Tuning a minibinder against a Mycoplasmoides gallisepticum enzyme

The target was 2-C-methyl-D-erythritol 2,4-cyclodiphosphate synthase from Mycoplasmoides gallisepticum: MNIRIGQGFDSHKLKTKKNSRVFLGGIPVRTDQQLIANSDGDVVLHALSDAVLGCGSFGDIGMYFDENDLSNKGLDSKTILNYCLKLIKKLKLEFVNIDLTIFAQDIRIDPIRFEIKSSLMKLTGCNSVNVKAKSYEEPKNEIACSCVVLMNTNK

The starting design was an 82-residue minibinder: DEPISAADRFKAGMLLALAAQTDDEVDIDDEEWSILARFFKQIKSRRQKRRAARLIRKLERLSGKPYPGMKKLMAAVDAFEQ

Modelled complex:
Amino acid sequence: MNIRIGQGFDSHKLKTKKNSRVFLGGIPVRTDQQLIANSDGDVVLHALSDAVLGCGSFGDIGMYFDENDLSNKGLDSKTILNYCLKLIKKLKLEFVNIDLTIFAQDIRIDPIRFEIKSSLMKLTGCNSVNVKAKSYEEPKNEIACSCVVLMNTNK
Amino acid sequence: DEPISAADRFKAGMLLALAAQTDDEVDIDDEEWSILARFFKQIKSRRQKRRAARLIRKLERLSGKPYPGMKKLMAAVDAFEQ
Repeated sequence: MNIRIGQGFDSHKLKTKKNSRVFLGGIPVRTDQQLIANSDGDVVLHALSDAVLGCGSFGDIGMYFDENDLSNKGLDSKTILNYCLKLIKKLKLEFVNIDLTIFAQDIRIDPIRFEIKSSLMKLTGCNSVNVKAKSYEEPKNEIACSCVVLMNTNK
Repeated sequence: DEPISAADRFKAGMLLALAAQTDDEVDIDDEEWSILARFFKQIKSRRQKRRAARLIRKLERLSGKPYPGMKKLMAAVDAFEQ
């Protein structure tokens, strides 16, 4: 019996900019908040990718993704996730469940919760995805995601 | 030649990490071998290239399947080690 747990976390600061868009779990969300990031800044997919890497003991995305190289432009969060999934499959690990929490103040998660869940099920093939949302105790110009993944192997 | 993309560097790094962390059989497809070949060609540091060569030879042993991209990569590894 081989059970593996992985944890991931990602966050980005926000600034006010009308008619902006953020991506959460691959879902475009219209908002008046702009991410301060060098990537698409999808905290859900990044946290999930780190959790998947954790299940295989591969470290985190930052170990493989050097921000010192200007050629990093254009690498989106879905591409990162797909590589992590392909890697973990080579170890014959399969999802048991995904449980995540999105922390947001000025971006409403409740209207899009099902879309995020469905997107993650489609991207991962995992049928057991739970999406939680929390507000900060005090206002913050930040969005974050914490993700936990359980996997097993039939090796 | 065109510099390796960020996506391909990321994938190559992950494949080398896989080699470093398992002794089990793994399936490496022809596209992945081709990515490793481009990555290996563009490593500038001799020390890093020597480490990559060792991990690539391990991946060859763990895969067990001869793909055309693997043959091309292993020829480049052999040439480097001469």

The site was a largely helical surface, with target residues L53, F58, Y64, Y83, L87 and L91 forming a hydrophobic patch under the binder's first helix. At one end, binder R9 met a polar target loop carrying D69, S71 and N72. At the other, binder D29 and E32 faced the target's positively charged K86 and K90.

Every structure and change in binding described here was predicted, not measured. Each round mutated the best design so far, called the incumbent.

1. R9K+F10Y appeared neutral for predicted binding. Binder R9 had formed a salt bridge with target D69 and hydrogen bonds with S71 and N72, whereas lysine found no lasting partner. At binder position 10, tyrosine kept target Y64 but traded I80 and Y83 for M63. New contacts elsewhere, including a backbone hydrogen bond from binder A6 to target S71, may have offset the losses. The starting design remained the incumbent.

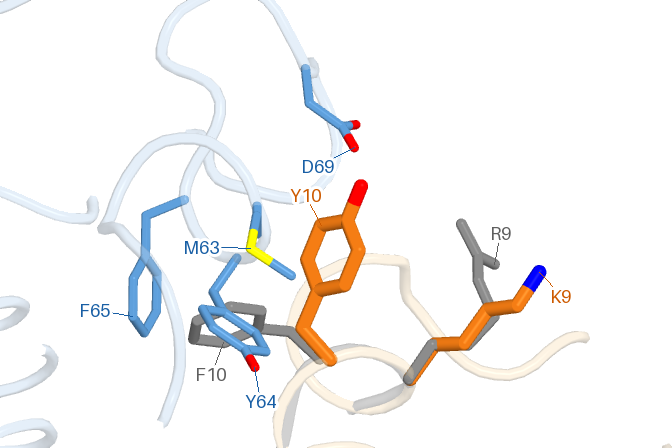
R9K+F10Y near target M63, Y64, F65 and D69, with the old binder laid onto the new pose, old side chains in gray, new ones in orange and target residues in blue. Dashes in these pictures mark polar contacts in a single prediction; the text counts only contacts that most of the models share.

2. A6L probably made for a worse binder in the model. Alanine at this spot early in the first helix rested against target N72, and leucine kept that contact while also reaching F65. A bulky hydrophobic group may sit poorly beside the polar loop, though the contacts showed no clear penalty. The mutation was dropped.

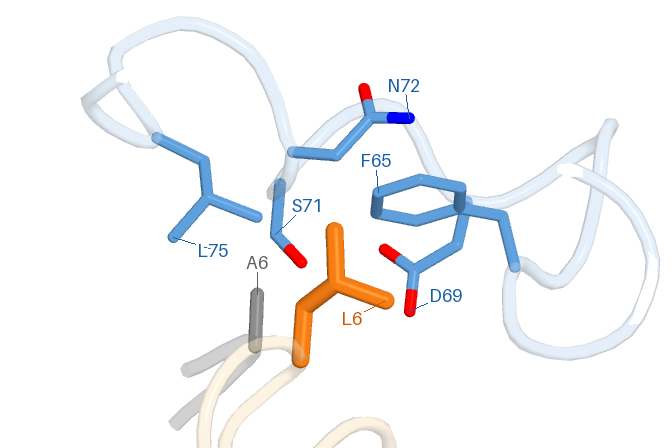
A6L beside target F65, D69, S71, N72 and L75.

3. What R9H+I28E did was sharply reduce predicted binding. Binder R9 had engaged the target's D69 loop, and I28, in the loop after the first helix, had leaned on target K90. The variant could not be placed reliably on the target, so there were no new contacts to interpret and no way to divide the blame. Neither mutation was kept.

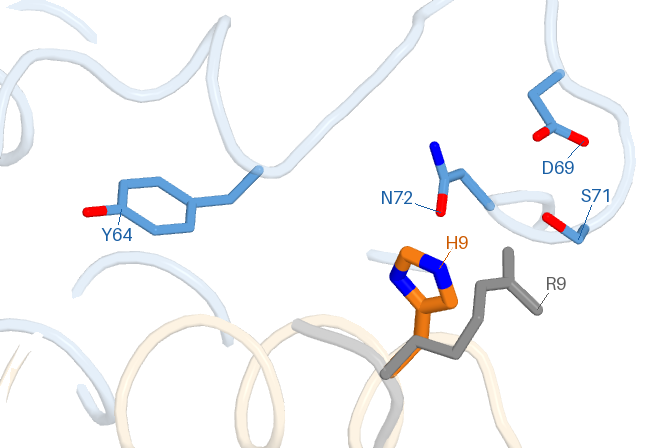
R9H with target Y64, D69, S71 and N72.

4. Computed against the incumbent, T22I came out positive for binding. This binder loop residue touched target L91 both before and after, but isoleucine replaced a partly polar side chain with a fully hydrophobic one, plausibly a better neighbor for leucine. Binder L15 also gained target Y83, and binder V26 took over from I28 against target K90. The T22I design became the incumbent.

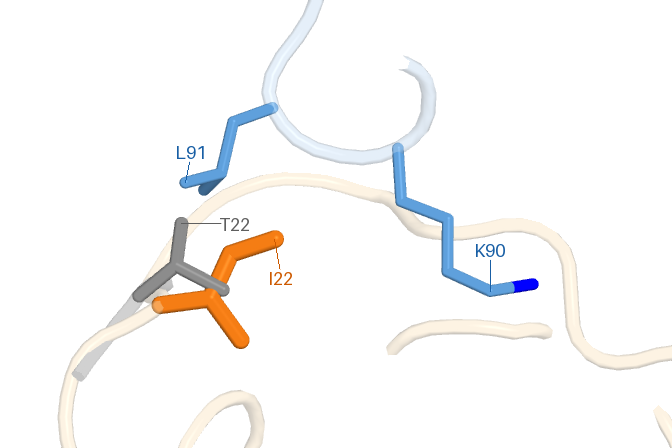
T22I next to target K90 and L91.

5. Per the model, K11M+Q21V lowered affinity for the target. In the first helix, methionine lay against target Y83 just as K11 had. Binder Q21 had hydrogen-bonded to the backbone of target G56 and S57, which a valine side chain cannot do, and only the contact with target F58 survived. Losing those bonds was a plausible cause, although neither mutation was tested alone. The incumbent stayed.

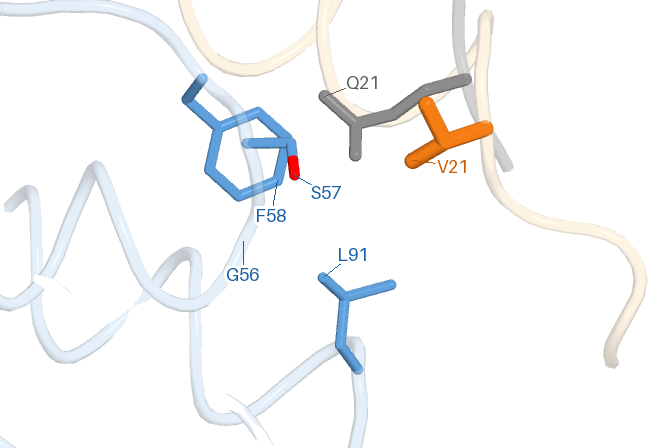
Q21V near target G56, S57, F58 and L91.

6. The A7L+M14A variant looked like a better binder than the incumbent in the prediction. Binder A7 had only grazed target L75 and T79, while leucine settled against T79. Farther along the helix, M14 had touched target L53, F58, Y64, Y83 and L87, of which alanine kept only L87. Binder F10 now reached target L53 and I61, suggesting that removing bulk let the helix seat differently. Both mutations joined T22I in the new incumbent.

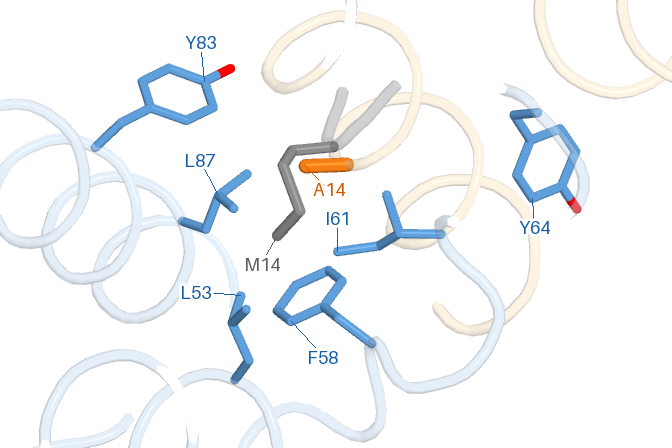
M14A facing target L53, F58, I61, Y64, Y83 and L87.

7. I28W appeared to compromise predicted binding. In the incumbent, this binder loop isoleucine lay against target K90, but tryptophan hardly reached it despite being larger. The rigid ring may have fitted less well along the lysine's hydrocarbon stem. Contacts also shifted along the first helix, and the binder kept I28.

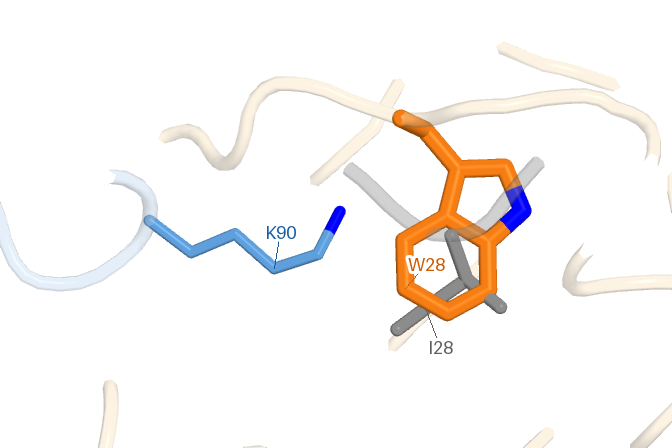
I28W beside target K90.

8. Against the target, R9E+D27W made for a worse binder in the model. Glutamate replaced binder R9's salt bridge to target D69 with a close pairing of negative charges, and the contact with target F65 disappeared. Binder loop position 27 kept its hydrogen bond to target K90, which ran through the backbone and so needed no particular side chain. Repulsion was the more obvious suspect, but the tryptophan could not be cleared. Both were discarded.

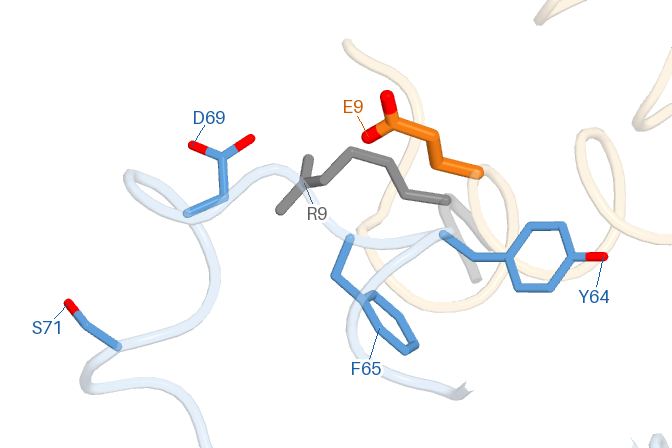
R9E near target Y64, F65, D69 and S71.

9. What R9H+G13W did, basically, was reduce predicted binding. Histidine gave up target D69 and F65 for Y64. One helical turn along, binder G13 had only brushed target I61 and Y64, whereas tryptophan pressed against F58 and Y64 and hydrogen-bonded to the latter. Binder L16 and F39 both lost target Y64, so the new ring may have displaced useful packing. The incumbent was unchanged.

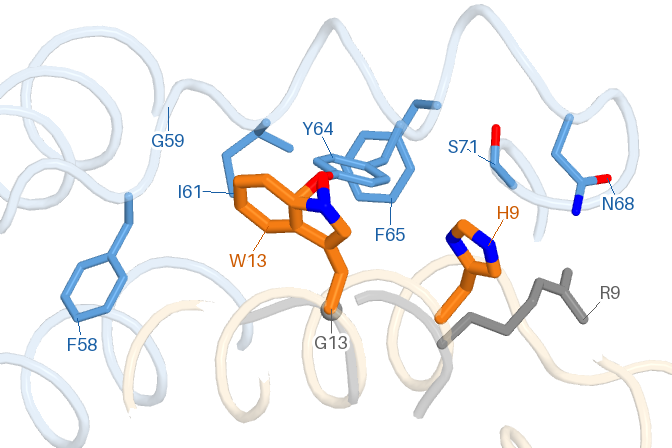
R9H+G13W among target F58, I61, Y64, F65 and N68.

10. The computed outcome for D24T was flat for binding. Aspartate in this binder loop had formed a salt bridge with K155, the target's last residue, and threonine made no persistent contact. A charge pair at a chain end is often mobile and exposed to water, which might explain why it was dispensable. The incumbent kept D24.

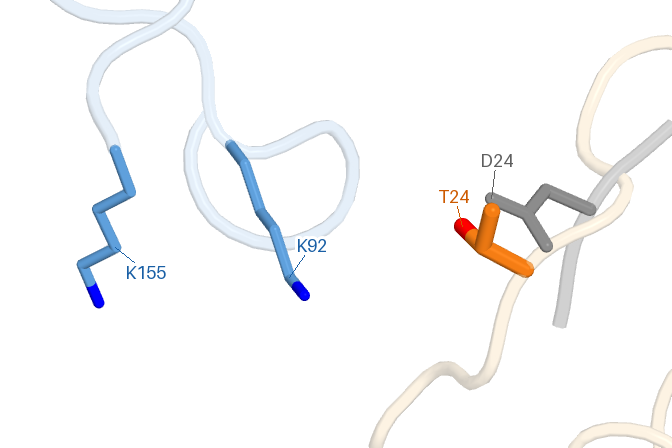
D24T with target K92 and K155.

11. Per the model, A14M lowered affinity for the target. The restored methionine again spread from target L87 to L53, F58, Y64 and Y83, but binder F10 lost target L53, and binder R9 lost target F65 and D69. This reversal isolated one half of round 6: with L7 present, alanine was the better residue at binder position 14, and it stayed. Methionine seemed to make its contacts at its neighbors' expense.

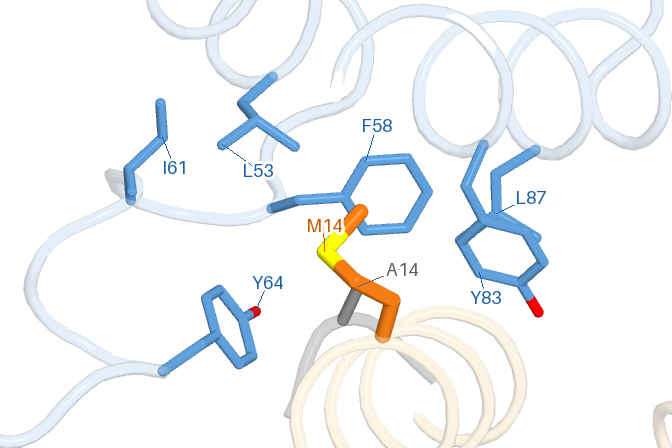
A14M facing target L53, F58, I61, Y64, Y83 and L87.

12. The K11F+L16I variant looked like a far worse binder than the incumbent in the prediction. Binder K11 had touched target Y83, and phenylalanine extended that to K86 and L87. Isoleucine lost the contact that binder L16 had made with target Y64. The whole binder shifted, with its F10 leaving target L53 and I61, so local gains may have come at the cost of the helix's overall fit. Either mutation could have been responsible, and neither was kept.

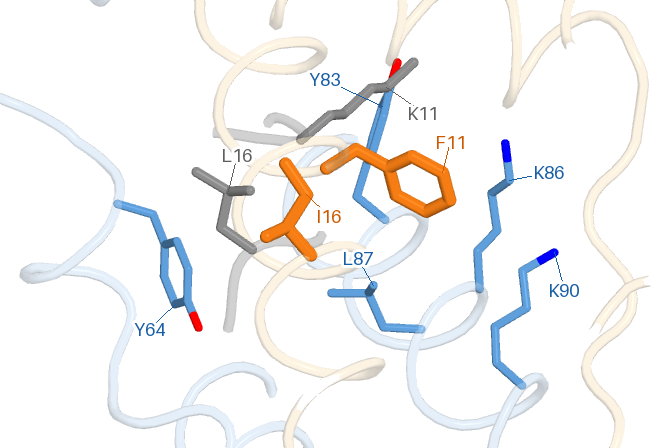
K11F+L16I with target Y64, Y83, K86, L87 and K90.

13. A6S+E60A appeared neutral for modelled binding. Binder A6 had nestled against target S71 and L75, and serine instead hydrogen-bonded to S71. Position 60, in the binder's third helix, had no stable target contact either way. The new bond may have been cancelled out as binder L7 lost target T79 and binder R9 lost target F65 and D69. The incumbent held.

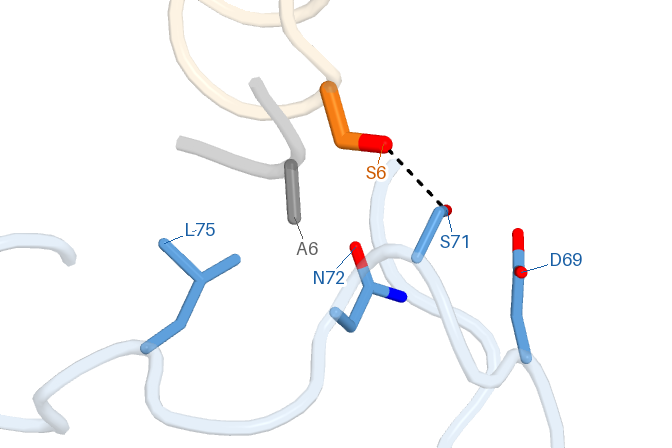
A6S beside target D69, S71, N72 and L75.

14. R9V made for an essentially unchanged binder in the prediction. Valine surrendered the salt bridge with target D69 and the contact with F65, lying against Y64 and N68 instead. As a lone mutation, it showed that the arginine was replaceable here, perhaps because new packing compensated. It also cautioned against blaming rounds 3, 8 and 9 simply on a missing salt bridge. The binder retained R9.

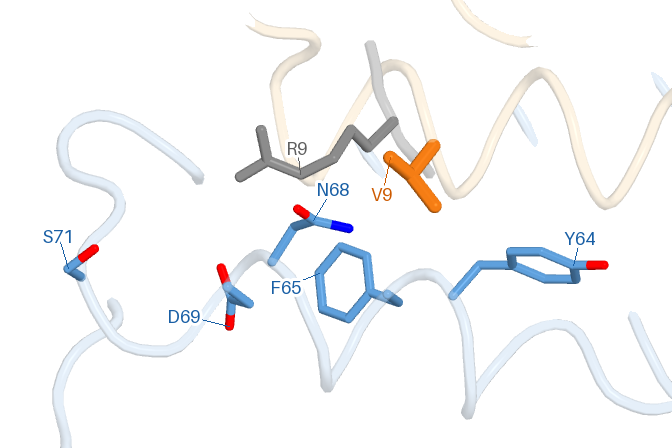
R9V near target Y64, F65, N68, D69 and S71.

15. Computed against the incumbent, A6R+Y67N came out flat for binding. Where alanine had touched target S71 and L75, arginine reached Y64 and F65, hydrogen-bonded to the Y64 backbone and formed a salt bridge with D69. Binder R9 lost its own bridge to that aspartate, so one arginine may merely have replaced another. Binder loop position 67 had no lasting target contact before or after. The pair was not carried forward.

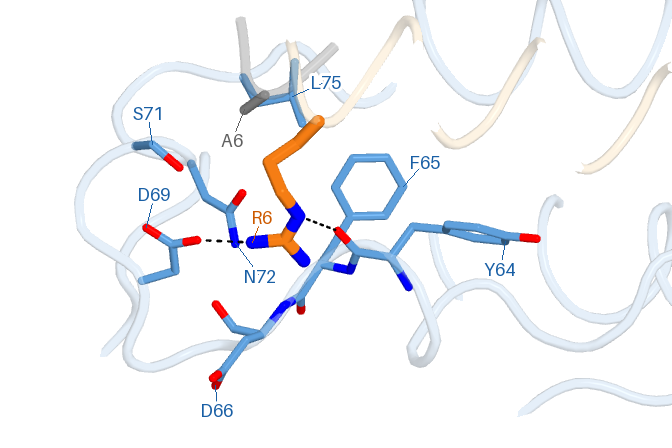
A6R among target Y64, F65, D69, S71 and L75.

16. Per the model, A6S+Q48F slightly boosted affinity for the target. In place of alanine's packing with target S71 and L75, serine touched F65 and hydrogen-bonded to D69, S71 and N72. In the binder's third helix, Q48 had skimmed target M63, and phenylalanine found no consistent partner. A small hydroxyl group seemed well suited to the polar loop, but A6S had brought no gain alongside E60A, so the credit belonged to the pair. Both entered the incumbent.

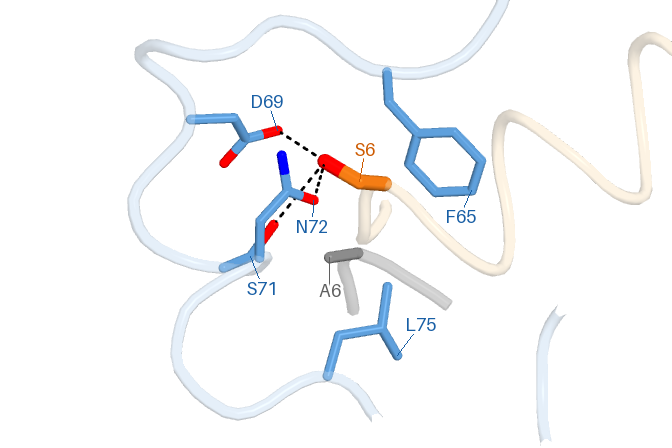
A6S with target F65, D69, S71, N72 and L75.

17. The S6R variant looked like a worse binder than the incumbent in the model. Arginine formed a salt bridge with target D69 and touched L70, but gave up serine's hydrogen bonds to S71 and N72 and its contact with F65. As in round 15, binder R9 lost target D69 and binder L7 lost target T79. Arginine had roughly matched alanine there, but apparently could not replace serine's close polar fit. The binder kept S6.

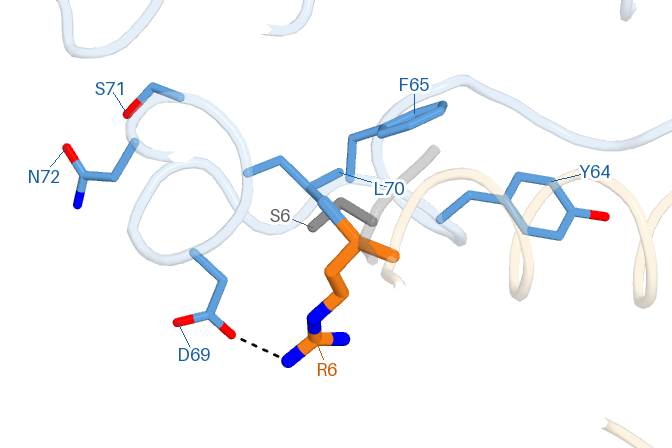
S6R near target F65, D69, L70, S71 and N72.

18. G13S appeared neutral for predicted binding. Glycine in the binder's first helix had scarcely met target Y64, and serine made firmer contact. Binder L15 also gained target K90, and binder D24 paired with target K155. These additions were apparently too minor to matter, and the incumbent stood.

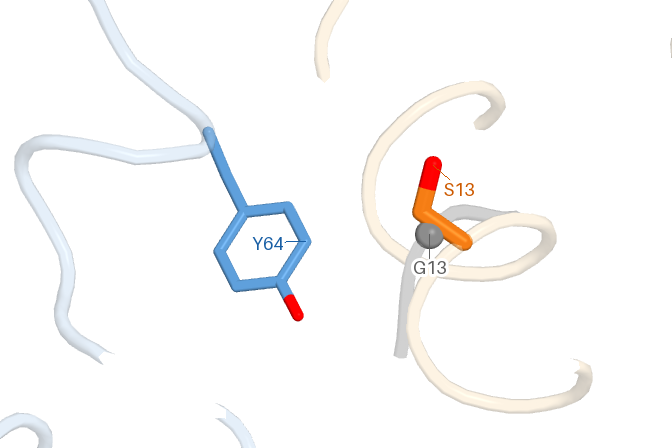
G13S beside target Y64.

The best design overall came from round 16 and carried A6S+L7 in place of the original pair of alanines, along with the later positions already retained; in full, its mutations were A6S+A7L+M14A+T22I+Q48F. It was predicted to bind far better than the start, with a confidently modelled interface.

Its sequence was: DEPISSLDRFKAGALLALAAQIDDEVDIDDEEWSILARFFKQIKSRRFKRRAARLIRKLERLSGKPYPGMKKLMAAVDAFEQ

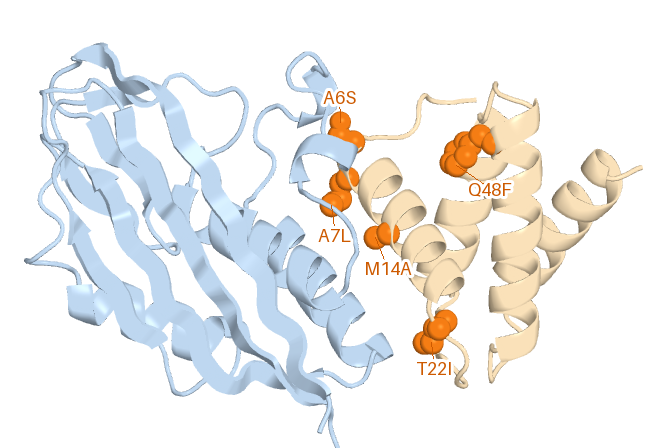
The whole final complex, with the target in pale blue, the binder in pale orange and the side chains that differ from the start as orange spheres.

For this target, the predictions favored a helix that laid a mix of large and small hydrophobic side chains across the central patch. Binder F10 sat among target L53, Y64, F65, Y83 and C84, binder L7 covered target L75 and T79, and binder L18 met target F58, K90 and L91. Binder position 14 did better as alanine than as methionine, and position 22 did better as isoleucine than as threonine.

Around the edges, the favored design used polar groups. A small serine at binder position 6 hydrogen-bonded to the target's D69 loop, and binder Q21 reached the backbone of target G56. Acidic binder D29 and E32 paired with target K86, with E32 also reaching K90, against which binder V26 and I28 rested. Binder R9 bridged to target D69, although valine served about as well.

The predictions argued against extra bulk at binder positions 14 and 28, arginine in place of S6, and probably leucine there too. Paired mutations gave less certain warnings about a negative charge facing target D69, histidine at binder position 9, large aromatics at 11 or 13, and removing Q21's hydrogen bonds. A side chain that touched more of the target often brought no predicted benefit when its neighbors lost their own contacts.